Recognition of a nucleoplasmin core domain by a helical minibinder

A protein surface that mixes carboxylates with exposed aromatic and aliphatic side chains poses a chemical problem: a partner must cover the nonpolar groups without stripping water from nearby charges and leaving them uncompensated. The target here, a nucleoplasmin core domain-containing protein from Neobatrachia, presented such a surface.

Target sequence: MISRASFSLSSIHSVASARQVCEIWGCELSSSCRKFLFEPEDEYVVHLLGLWTICLGDAEDKTHVIAVESEQTHGQPVPIASLHPSLLPMVNIHGLEITPPVTFLLTSGSGPVYISGQHVTLEDNLDFSQEESVHLGPF

The starting design was an 80-residue helical minibinder: GLSFEERLDIIERRIDEVLARLAAAGGAPEETERLMAALSAQSMLVRRAFERSGEAAPEGIEKLQKVEQFVQAIEEELAQ

All structures and binding outcomes described here were computed, and none was measured.

In the starting model, the binder's second and third helices lay against target Tyr44, flanked by Asp42 and Glu43, and target Leu126, flanked by Asp124 and Asp127. They also reached target Phe7, Leu9 and Ile12. Each candidate was made from, and compared with, the best design so far, called the parent sequence.

The first candidate carried A38I and A41T, and predicted affinity rose. On the second helix, binder Ala38 had rested against target Asp124, whereas isoleucine also reached Ala16 and Leu126. Binder position 41 remained marginal to the interface. Greater nonpolar burial at position 38 was a plausible cause, although the edits came together and the pose shifted. Both were carried forward.

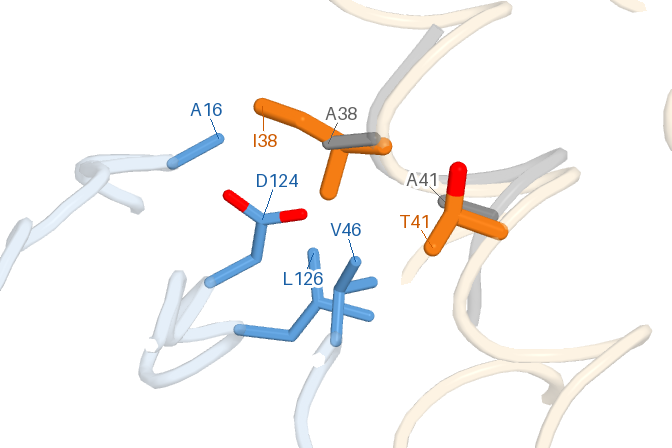
A38I and A41T near target Ala16, Val46, Asp124 and Leu126, with old side chains gray, new ones orange and target residues blue. These views use one predicted model apiece and draw its polar contacts as dashes; the text counts only contacts that most of the models share.

With K63D, E76R and E77L on the third helix, predicted affinity fell sharply. Binder Lys63 had lain against target Tyr44, while binder Glu76 had no steady partner and Glu77 only grazed the target. The candidate could not be placed reliably. A new carboxylate near an acidic surface may have been unfavorable, but no single edit could be blamed.

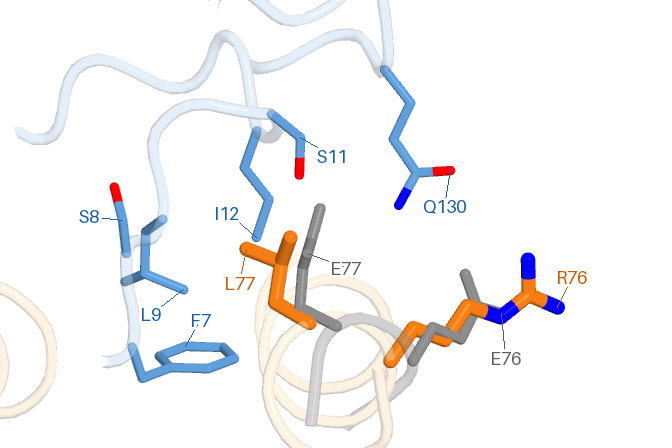
E77L and E76R near target Phe7, Ser8, Leu9 and Ile12.

Pairing A57S with Q69L brought a steep fall in predicted affinity. Binder Ala57, in a loop, had brushed target Tyr44, and binder Gln69, on the third helix, had brushed target Phe128. No dependable pose emerged, and such light contacts did not explain the loss.

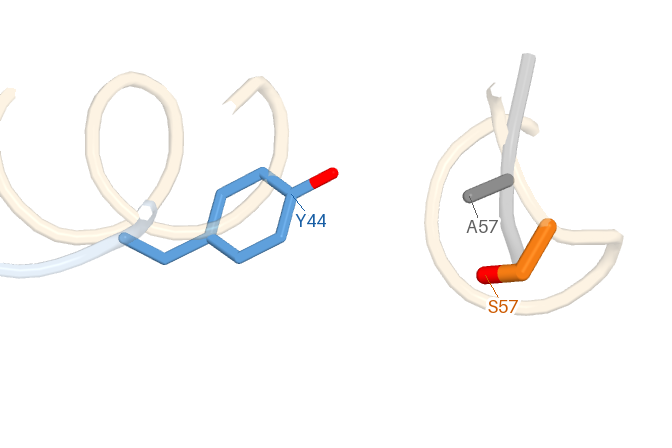
A57S beside target Tyr44.

The next candidate combined Q42R, E51D and Q69L, and its predicted affinity rose. On the second helix, binder Gln42 had leaned on target Leu126. Arginine kept that contact and added salt bridges to target Asp124 and Asp127, as befits a hydrocarbon stem ending in a positive charge. The pose shifted, and binder Lys63 also paired with target Asp127. Binder Asp51 and Leu69 made no steady contact, so Arg42 was the likeliest contributor, though it was not isolated here. All three edits entered the parent sequence.

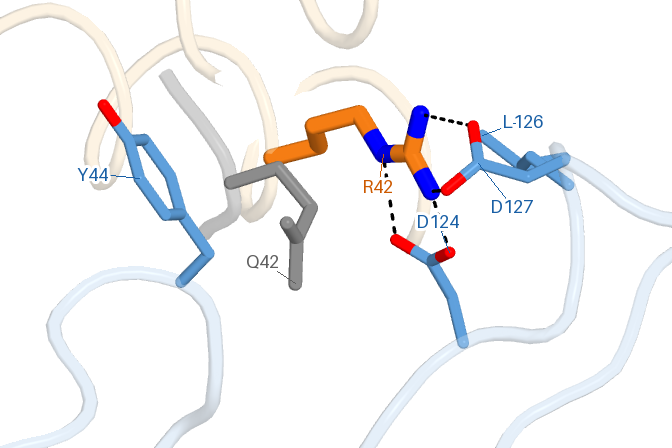
Q42R with target Tyr44, Asp124, Leu126 and Asp127.

When R42M and E59F were introduced, predicted affinity fell a long way. The binder adopted a different pose, with Met42 against target Val46 and the arginine's salt bridges gone. On the third helix, binder Phe59 touched target Tyr44, as the glutamate had. The lost charge pairing probably mattered more, but the two edits were not separated.

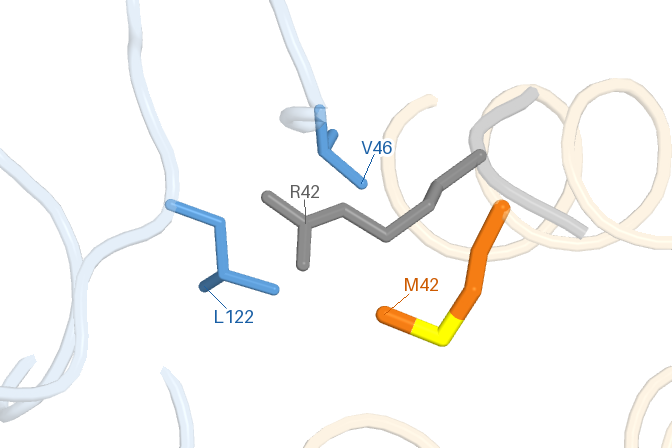
R42M with target Val46 and Leu122.

V46L, on the binder's second helix, left predicted affinity about the same. Leucine lay against target Tyr44 as valine had, while the pose shifted and the backbone of binder Gly60 lost its hydrogen bond to that tyrosine. The extra bulk offered no evident benefit and was not kept.

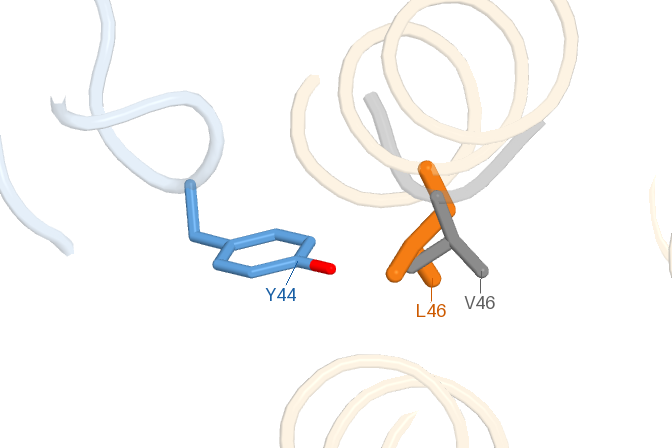
V46L beside target Tyr44.

With L19Q alone, predicted affinity rose. This position on the binder's first helix had no steady contact with the target as either leucine or glutamine, so the contacts did not explain the gain. Gln19 joined the parent sequence.

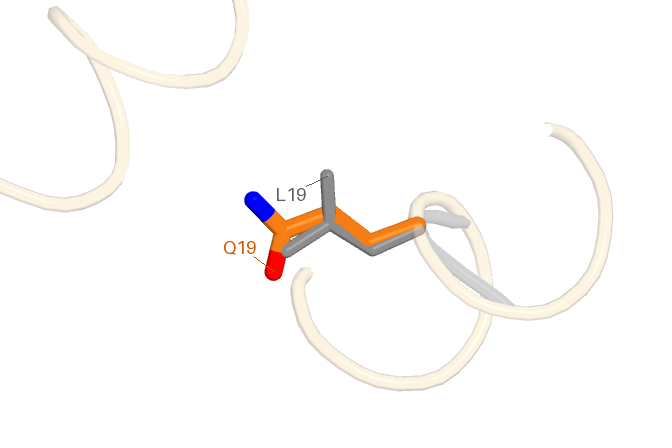
L19Q, with no target residue near enough to be drawn.

For the candidate bearing L45T, V46L and Q72N, predicted affinity fell sharply. Binder Leu45, on the second helix, had spanned target Tyr44, Val45 and Val46, and the smaller, more polar threonine no longer reached the last of these. The binder's Gly60 hydrogen bond disappeared too, but V46L alone had done that without penalty, and binder position 72 lay outside the interface. Thinner nonpolar cover at position 45 was therefore the most plausible cause.

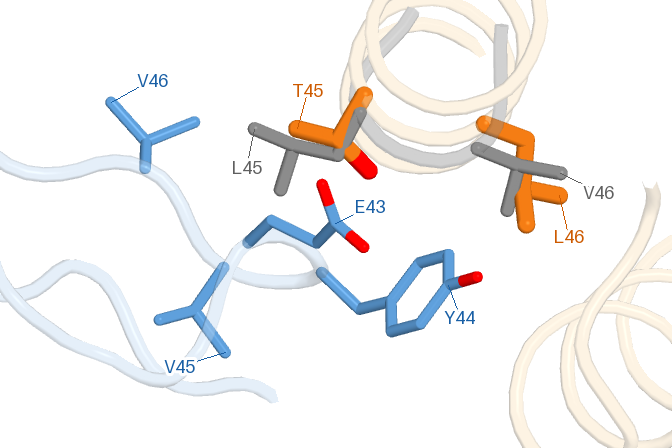
L45T and V46L with target Glu43, Tyr44, Val45 and Val46.

R42E, E62R and K63Q together produced a large fall in predicted affinity. Binder Glu42 set a negative charge near target Asp124, where arginine had offered a positive one. Binder Gln63 still touched target Tyr44 but lacked the lysine's salt bridge to Asp127, and binder position 62 remained out of contact. The result was consistent with an acidic patch that favored cations.

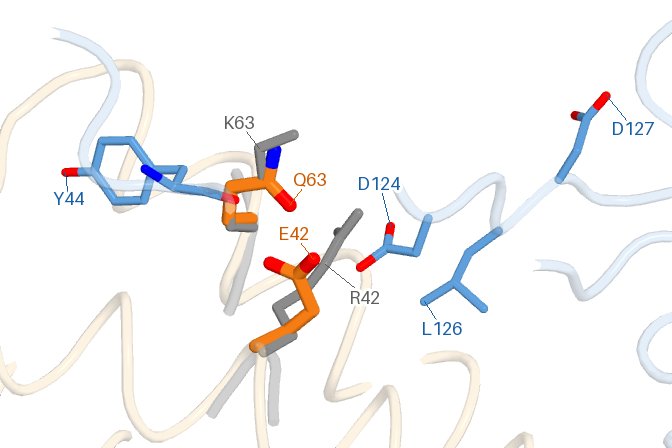
R42E and K63Q with target Tyr44, Asp124, Leu126 and Asp127.

After the single edit R42S, predicted affinity again fell steeply. Serine hydrogen-bonded to target Asp124 but replaced neither the salt bridges nor the contact with target Leu126. In the shifted pose, binder Lys63 also lost its pairing with target Asp127. This candidate isolated position 42 and suggested that a small polar group could not stand in for arginine's charge and reach.

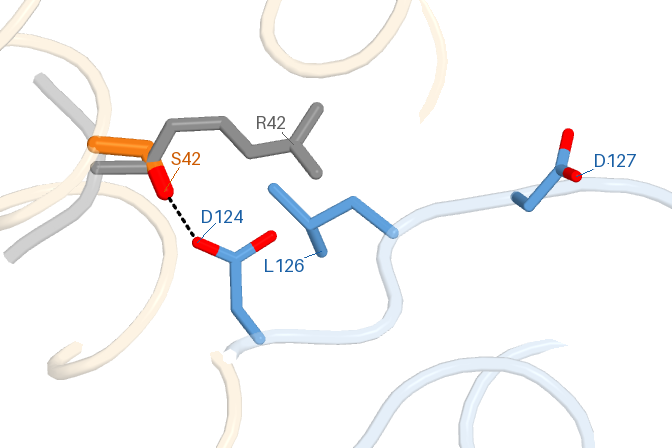
R42S with target Asp124, Leu126 and Asp127.

K66R made little difference to predicted affinity. On the third helix, binder Lys66 had lain against target Leu126 and Asp127. Arginine stayed against the aspartate and hydrogen-bonded to the leucine's backbone. A new hydrogen bond often merely replaces one to water, which may have happened here. The parent sequence kept lysine.

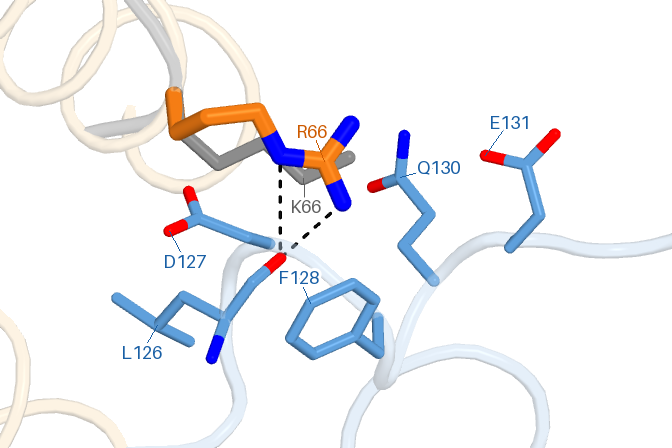
K66R near target Leu126, Asp127 and Phe128.

With F70Y, also on the third helix, predicted affinity held roughly steady. Binder Phe70 had contacted target Leu126 and Ser129. In a shifted pose, tyrosine met target Phe7, Ile12 and Leu126 and hydrogen-bonded to the Leu126 backbone. The cost of desolvating its hydroxyl may have offset these additions, and the edit was not retained.

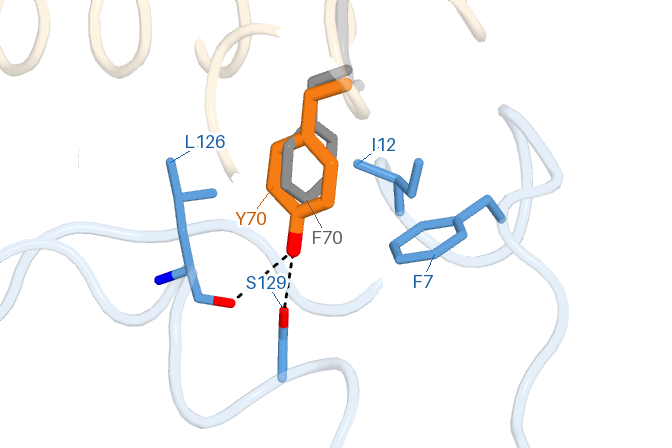
F70Y among target Phe7, Ile12, Leu126 and Ser129.

The reversion L69Q left predicted affinity essentially unchanged. Binder Leu69 had no steady partner, whereas glutamine rested against target Glu131. The position appeared to accept either side chain in this background, and leucine stayed.

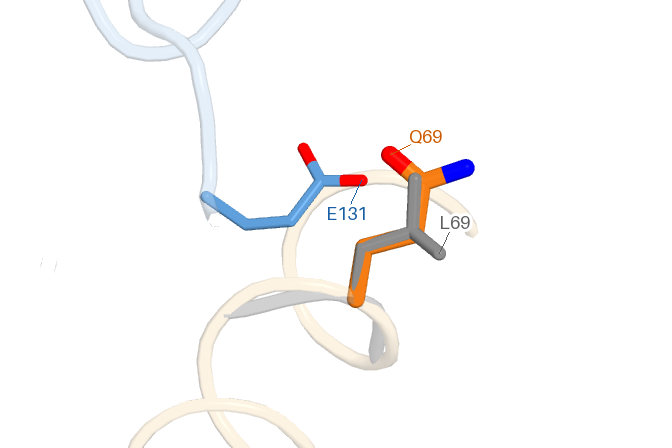
L69Q beside target Glu131.

A57F, Q65I and F70Y were then combined, and predicted affinity fell. Binder Phe57 lacked the alanine's glancing contact with target Tyr44, binder position 65 stayed clear of the target, and binder Tyr70 met target Ile12 and Leu126. Since F70Y alone had been neutral, the other edits or the combination were probably responsible, though the contacts showed no clear mechanism.

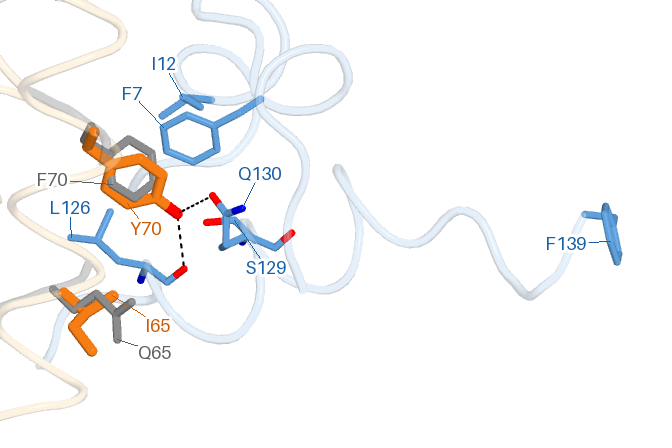
F70Y and Q65I near target Phe7, Ile12, Leu126 and Ser129.

Following E76M, predicted affinity hardly moved. Neither glutamate nor methionine at this position on the binder's third helix engaged the target steadily, so the added nonpolar surface apparently had nothing to cover. The parent sequence stood.

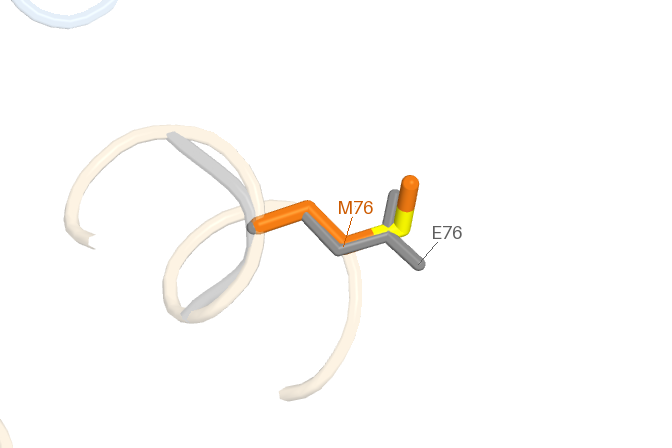
E76M, with no target residue close enough to appear.

A candidate with R48K, K66P and L69Q had about the same predicted affinity as the parent sequence. Binder Lys48 gave up the arginine's faint contacts with target Glu71 and Thr99, binder Pro66 retained target Leu126 but not Asp127, and binder Gln69 grazed target Gln130. Proline usually strains a helix, so its tolerance in the model warranted caution, but the result suggested that a charge at position 66 was dispensable. None of these edits was kept.

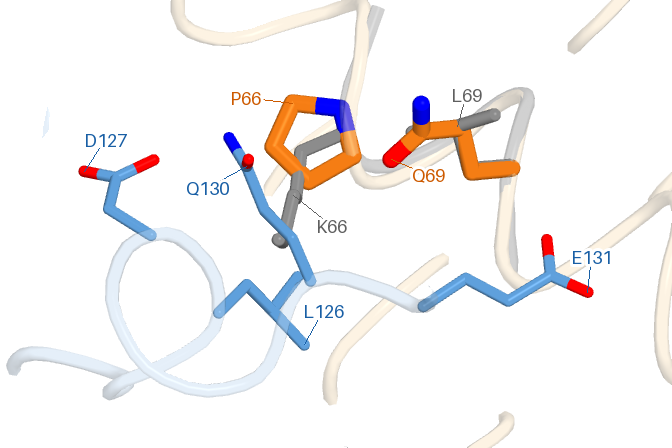
K66P and L69Q near target Leu126, Asp127, Gln130 and Glu131.

The best design overall carried L19Q, A38I, A41T, Q42R, E51D and Q69L. Its predicted affinity was far above that of the starting design, and its interface was modelled with moderate confidence.

Final sequence: GLSFEERLDIIERRIDEVQARLAAAGGAPEETERLMAILSTRSMLVRRAFDRSGEAAPEGIEKLQKVELFVQAIEEELAQ

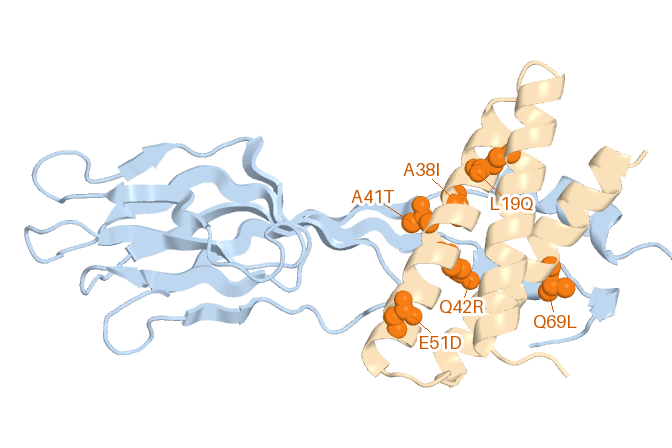
The final complex, with the target pale blue, the binder pale orange and side chains that differ from the start as orange spheres.

The predictions favored a binder that covered the target's nonpolar groups while pairing with the acids beside them. The clearest preference was for arginine at binder position 42, lying across target Leu126 and bridging Asp124 and Asp127. Evidence from combined edits also supported a branched nonpolar isoleucine at binder position 38, leucine at 45 to span target Tyr44 through Val46, and lysine at 63 between target Tyr44 and Asp127. Binder Gln19 was favored for no visible reason. Binder Val46 and Phe70 supplied further nonpolar contact, and binder Arg52, never varied, paired with target Glu39. Extra hydrogen bonds from binder positions 66 and 70 brought no predicted gain. The predictions argued against neutral or acidic replacements at binder position 42 and, less directly, against removing the positive charge at 63 or placing a small polar side chain at 45.